Researcher: The target is a bacterial CBS domain-containing protein: MKKMTAQDIMNKNIIVVPQNWTITELARFFLEKAITGAPVADREGKLVGVVSLMDIARYESYSARKAKPEKTHHYYLHGWEDAMDSDDMRAFHVEDYPDTTVEQIMTPMIFKVPAEMAIPDVARMMVMGRIHRVLVVDEDKPVGIITTMDLLKLLY

The starting design is a 90-residue minibinder: DDLFDNVDFDNPEDLIRTITILLAYVIAKALDNENGDDDEEVKELMRRLLKIVKRAFKKVSGKKISPKRKKRVKKFLSEVIKVLEKRLDD

Backbone model:
């Protein structure tokens, strides 16, 4: 029986954003890449958090800022549905906030697994954390992502 | 384990999150079944999940969520149904 690990099934095509970007730069990047969230890294490439369109919207809207946030960050809950569609793109607007950075709005809590972790342990960690997406790291640097859809493919 | 009991079909966001967790659980059990000793146990978990997912697919047709999210959720649930039915037919 083969023992598969996180690195064997992970999506290596991850998009990471710097913590020092402005939220205006972040929003334009999300639109350009047609994505709704990303892990955040410091200048050394170390994973320091996650950020999403919801974080931008919450910062820009007084009423959204007052709404009760979810216990688990949106990035970890949308592993099977993470691309911005044309309706999202048309509805999304960003005001110019030149001094506010990704670091100031991001969530520093990180759900991560090492690249060598066995897949049943990855699945159990996702169950225990009630998350649908985990980051895969090698020496604290993000190298991939695993979603519940990636796990489902193991049953094909 | 009673993860399959007390699924809340009235809150769409909680329902989808629960199904995703149950799916990860069933997959973990299937992957731990290295010798096939628990094949019937794993198939029973798949049957229970399939029943929940089919019921959820019908419930999502309600008007609690936006049309674009509803489409994405239905696509996810349909894929789960397809995979589970194939595994149970074998």

What is the site like?

Modeller: It is largely helical and hydrophobic, including target V127 and the stretch from T148 to Y156, beside an acidic segment bearing W80. The binder meets it mainly with helices 1 and 3. All structures and binding effects here are predictions, not experimental findings.

Researcher: What does V83N do in the first trial?

Modeller: Predicted affinity falls. Binder V83, in helix 3, rests against target L152, L155 and Y156. Asparagine hydrogen-bonds to Y156 but loses L155, while binder E79 loses its own bond to Y156. This hydrophobic patch probably suits a nonpolar residue better.

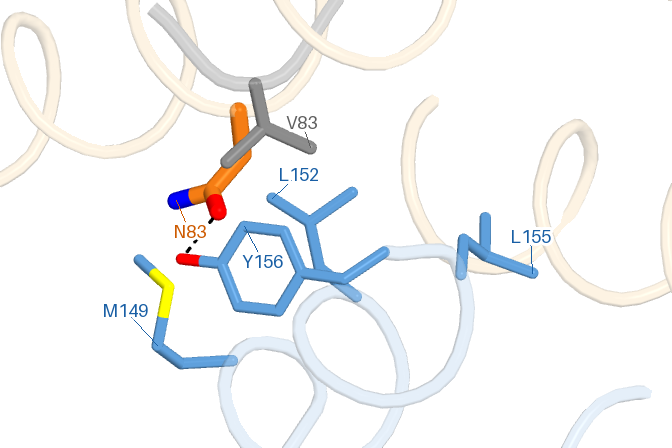
V83N near target L152, L155 and Y156, with the old side chain gray, the new one orange and the target blue. Here and below, any dashes link polar atoms that lie close in one sampled model; a bond that most other predictions lack is treated as absent in the text.

Researcher: And T20A+R72K?

Modeller: Predicted affinity rises, and the pair enters the baseline. In helix 1, alanine keeps threonine's contact with target H132 but drops T148. In helix 3, lysine trades arginine's salt bridge with target E81 for a hydrogen bond to the A83 backbone. Neither mutation can be credited alone.

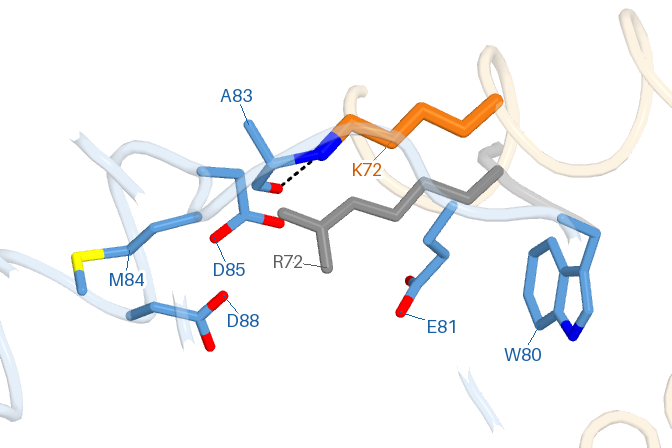
R72K among target W80, E81, A83 and D85.

Researcher: How does L31N+E79M fare?

Modeller: It is predicted to be severely damaging, and the binder docks differently. Helix 1's L31 loses target I119 and P120, while methionine in helix 3 touches L155 instead of hydrogen-bonding to Y156. Either lost anchor might explain the shift.

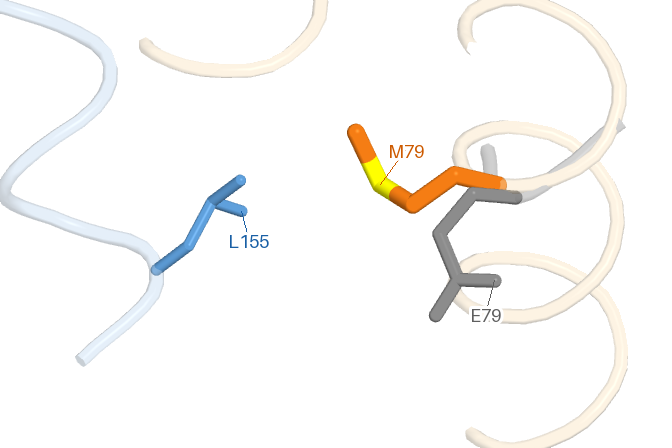
E79M beside target L155, with the old binder laid onto the new pose.

Researcher: What about I21T+K68S?

Modeller: Predicted affinity is higher, so both are carried forward. In helix 1, threonine keeps target V127, gives up R130 and hydrogen-bonds to H132. Serine 68, in helix 3, adds a hydrogen bond to target D85. Small hydroxyl groups seem to suit these polar partners, though their shares are unresolved.

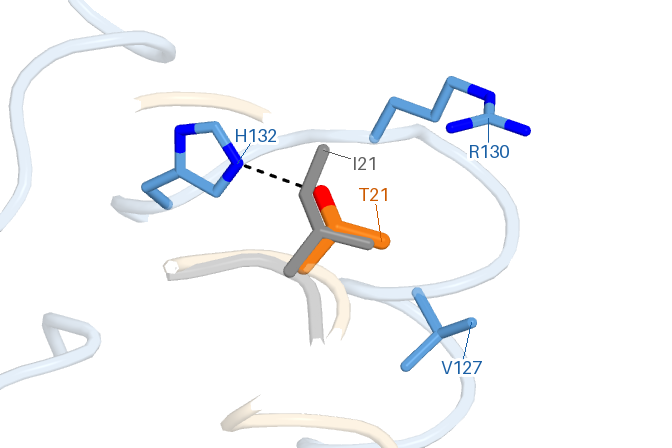
I21T with target V127, R130 and H132.

Researcher: What happens with A24S+I27F?

Modeller: Predicted affinity falls sharply. Both lie in helix 1. Serine, like alanine, only grazes the target, while phenylalanine adds target L152 to isoleucine's L151 and L155. Contacts vanish elsewhere, including binder M46 with target L155, so the ring may be crowding the interface.

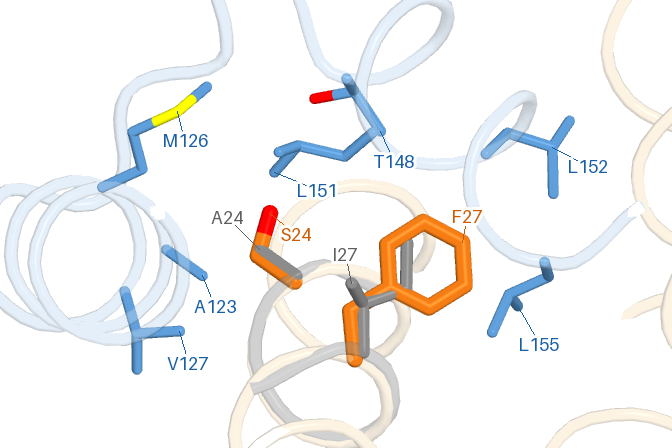
I27F and A24S near target V127, L151, L152 and L155.

Researcher: And I16K+S68D?

Modeller: Predicted affinity is lower. Lysine in helix 1 keeps isoleucine's contact with target W80 and gains a salt bridge to E81. Aspartate 68, however, loses serine's bond to target D85, and repulsion between the acids plausibly outweighs the gain.

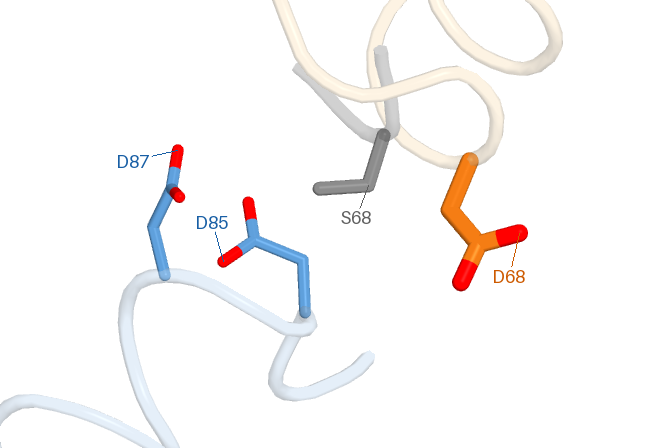
S68D beside target D85 and D87.

Researcher: What comes of E79D+V83L?

Modeller: This helix 3 pair is predicted to be very damaging. The shorter aspartate loses target L152 and the hydrogen bond to Y156. Leucine bonds to Y156 through the backbone but, like asparagine earlier, loses L155. Reach and shape may both matter here.

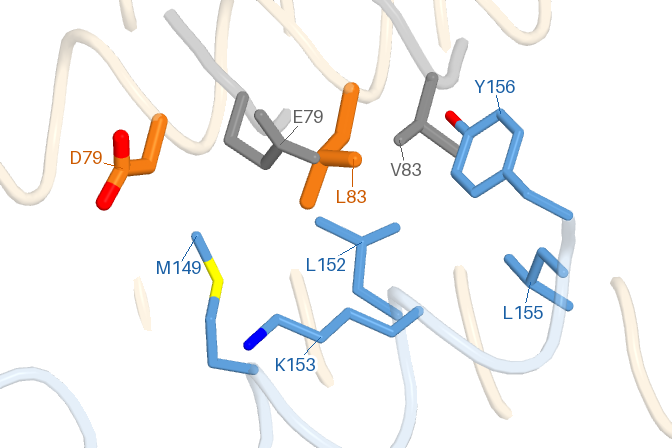
V83L and E79D near target M149, L152, L155 and Y156.

Researcher: How about R69D+K72V?

Modeller: Predicted affinity is about unchanged, and the baseline stays. In helix 3, position 69 loses only a faint contact with target D85. Valine 72 still touches target E81 but forfeits lysine's salt bridge to D85, suggesting that this bridge is dispensable.

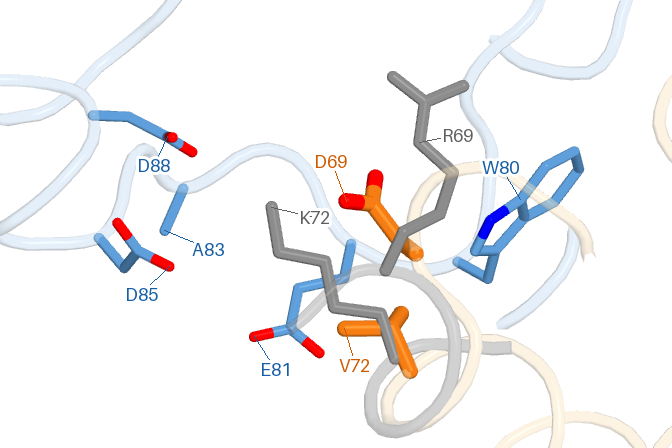
K72V and R69D near target E81 and D85.

Researcher: What does L23W+V80I do?

Modeller: Predicted affinity drops steeply. In helix 1, tryptophan keeps target T148 and L152, adds L155 and hydrogen-bonds to the T148 backbone. In helix 3, position 80 loses its light touch on L152. Binder E79's bond to target Y156 also goes, so the added bulk may displace neighbours.

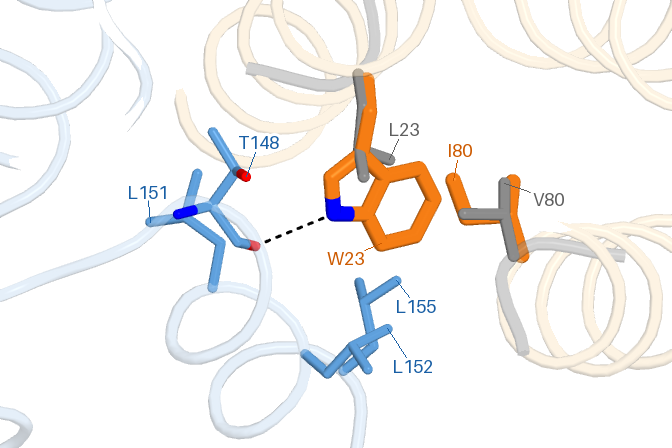
L23W and V80I near target T148, L152 and L155.

Researcher: And L3P+F76I?

Modeller: Predicted affinity is much lower. Proline, in a binder loop, loses marginal contacts with target V127 and R130. Helix 3's F76 spans target W80, T148 and M149, whereas isoleucine reaches only W80. Lost packing could contribute, but so could proline's effect on the backbone.

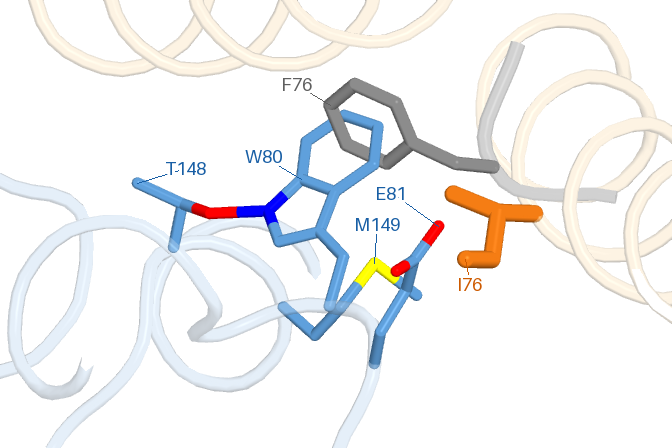
F76I with target W80, T148 and M149.

Researcher: What about A30Y?

Modeller: It is predicted to be advantageous and joins the baseline. Alanine in helix 1 scarcely reaches target L155, while tyrosine lies against it, probably covering exposed hydrophobic surface. Binder E79 also gains packing with target Y156.

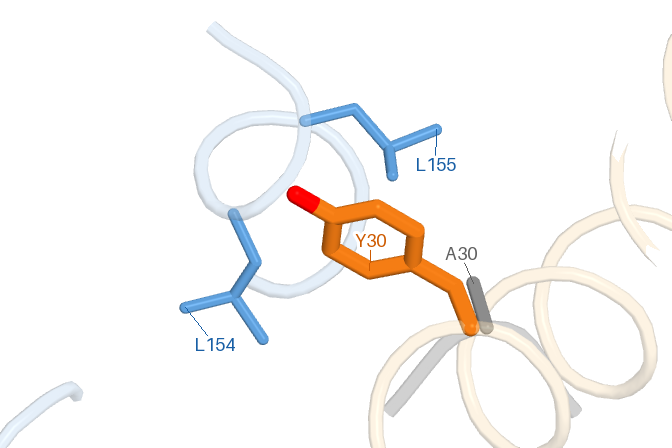
A30Y beside target L154 and L155.

Researcher: How does A24N+F76M turn out?

Modeller: It is predicted to be tolerated, without replacing the baseline. Asparagine goes beyond alanine's faint contacts, hydrogen-bonding to target T148 and the I131 backbone. Methionine keeps only target W80, as isoleucine did. Either asparagine compensates, or F76's lost contacts alone do not explain the L3P+F76I result.

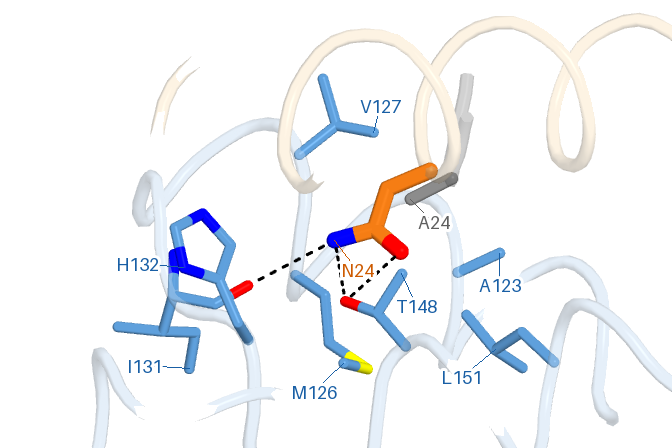
A24N among target M126, I131 and T148.

Researcher: And I27V?

Modeller: Predicted affinity holds about level, so the baseline keeps isoleucine. Valine still meets target L151 and L155, suggesting that a smaller beta-branched side chain suffices.

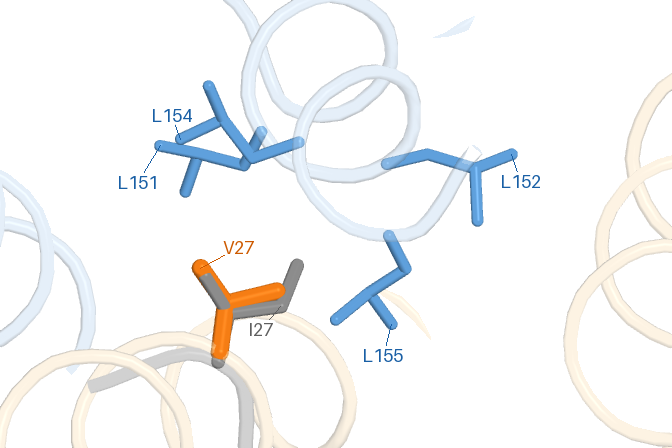
I27V near target L151 and L155.

Researcher: What happens with I27L+V80E?

Modeller: Predicted affinity falls drastically. No reliable binding arrangement emerges, so contacts cannot explain it. Leucine changes the branching beside target L151 and L155, and glutamate puts charge where valine brushed L152. Either might disturb the interface or the binder's fold.

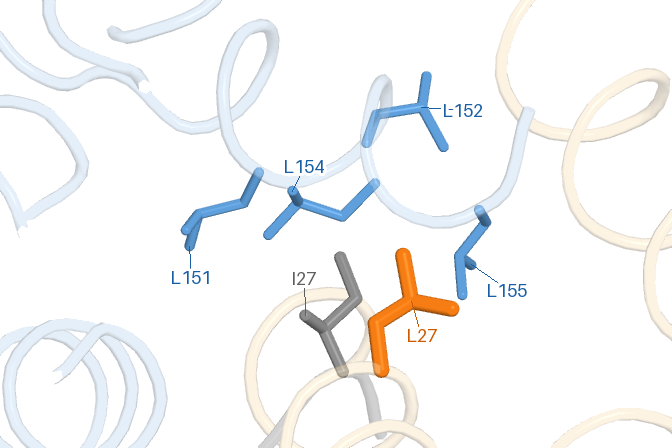
I27L near target L151 and L155, with the variant laid onto the earlier design's pose.

Researcher: What about A24N+K75R?

Modeller: Predicted affinity barely moves, and neither is kept. Asparagine again hydrogen-bonds to target T148. In helix 3, arginine forms a salt bridge with target E81, where lysine had no lasting contact. Such polar gains may merely repay the cost of shedding water.

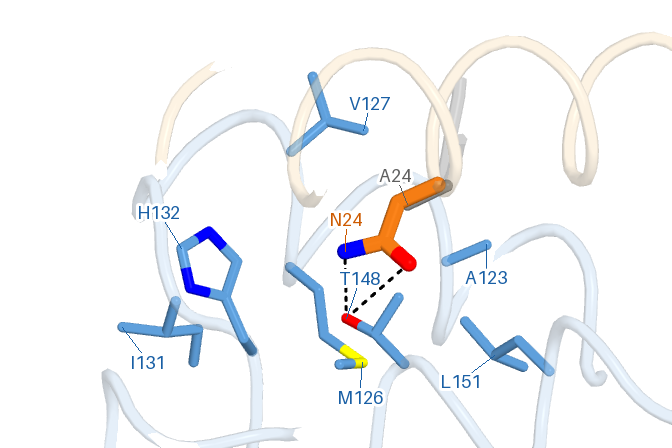
A24N near target V127, T148 and L151.

Researcher: Which design is best overall?

Modeller: It carries T20A+I21T+A30Y+K68S+R72K, with a confidently modelled interface and much higher predicted affinity than the start: DDLFDNVDFDNPEDLIRTIATLLAYVIAKYLDNENGDDDEEVKELMRRLLKIVKRAFKKVSGKKISPSRKKKVKKFLSEVIKVLEKRLDD

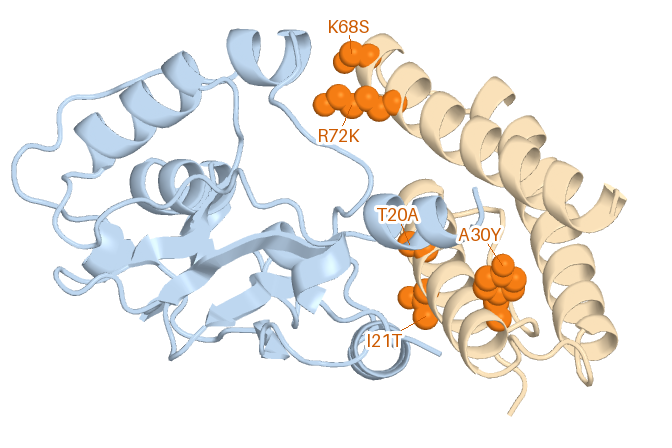
The final complex, target pale blue and binder pale orange, with side chains that differ from the start as orange spheres.

Researcher: So what does this target want from a binder?

Modeller: The predictions favor close-fitting hydrophobic residues along target L151, L152 and L155: leucine at binder 23, isoleucine or valine at 27, tyrosine at 30 and valine at 83. Binder L31 covers target I119 and P120, while I16 and F76 meet W80.

Around these, they favor alanine at binder 20, threonine at 21 for target H132, serine at 68 for target D85, and glutamate's reach at 79 for target Y156, though all that evidence comes from paired mutations.

They disfavor asparagine at binder 83 and, less certainly, large rings at 23 or 27, a polar residue at 31, and acids at 68 or 80. Extra salt bridges to target E81 bring no evident predicted gain.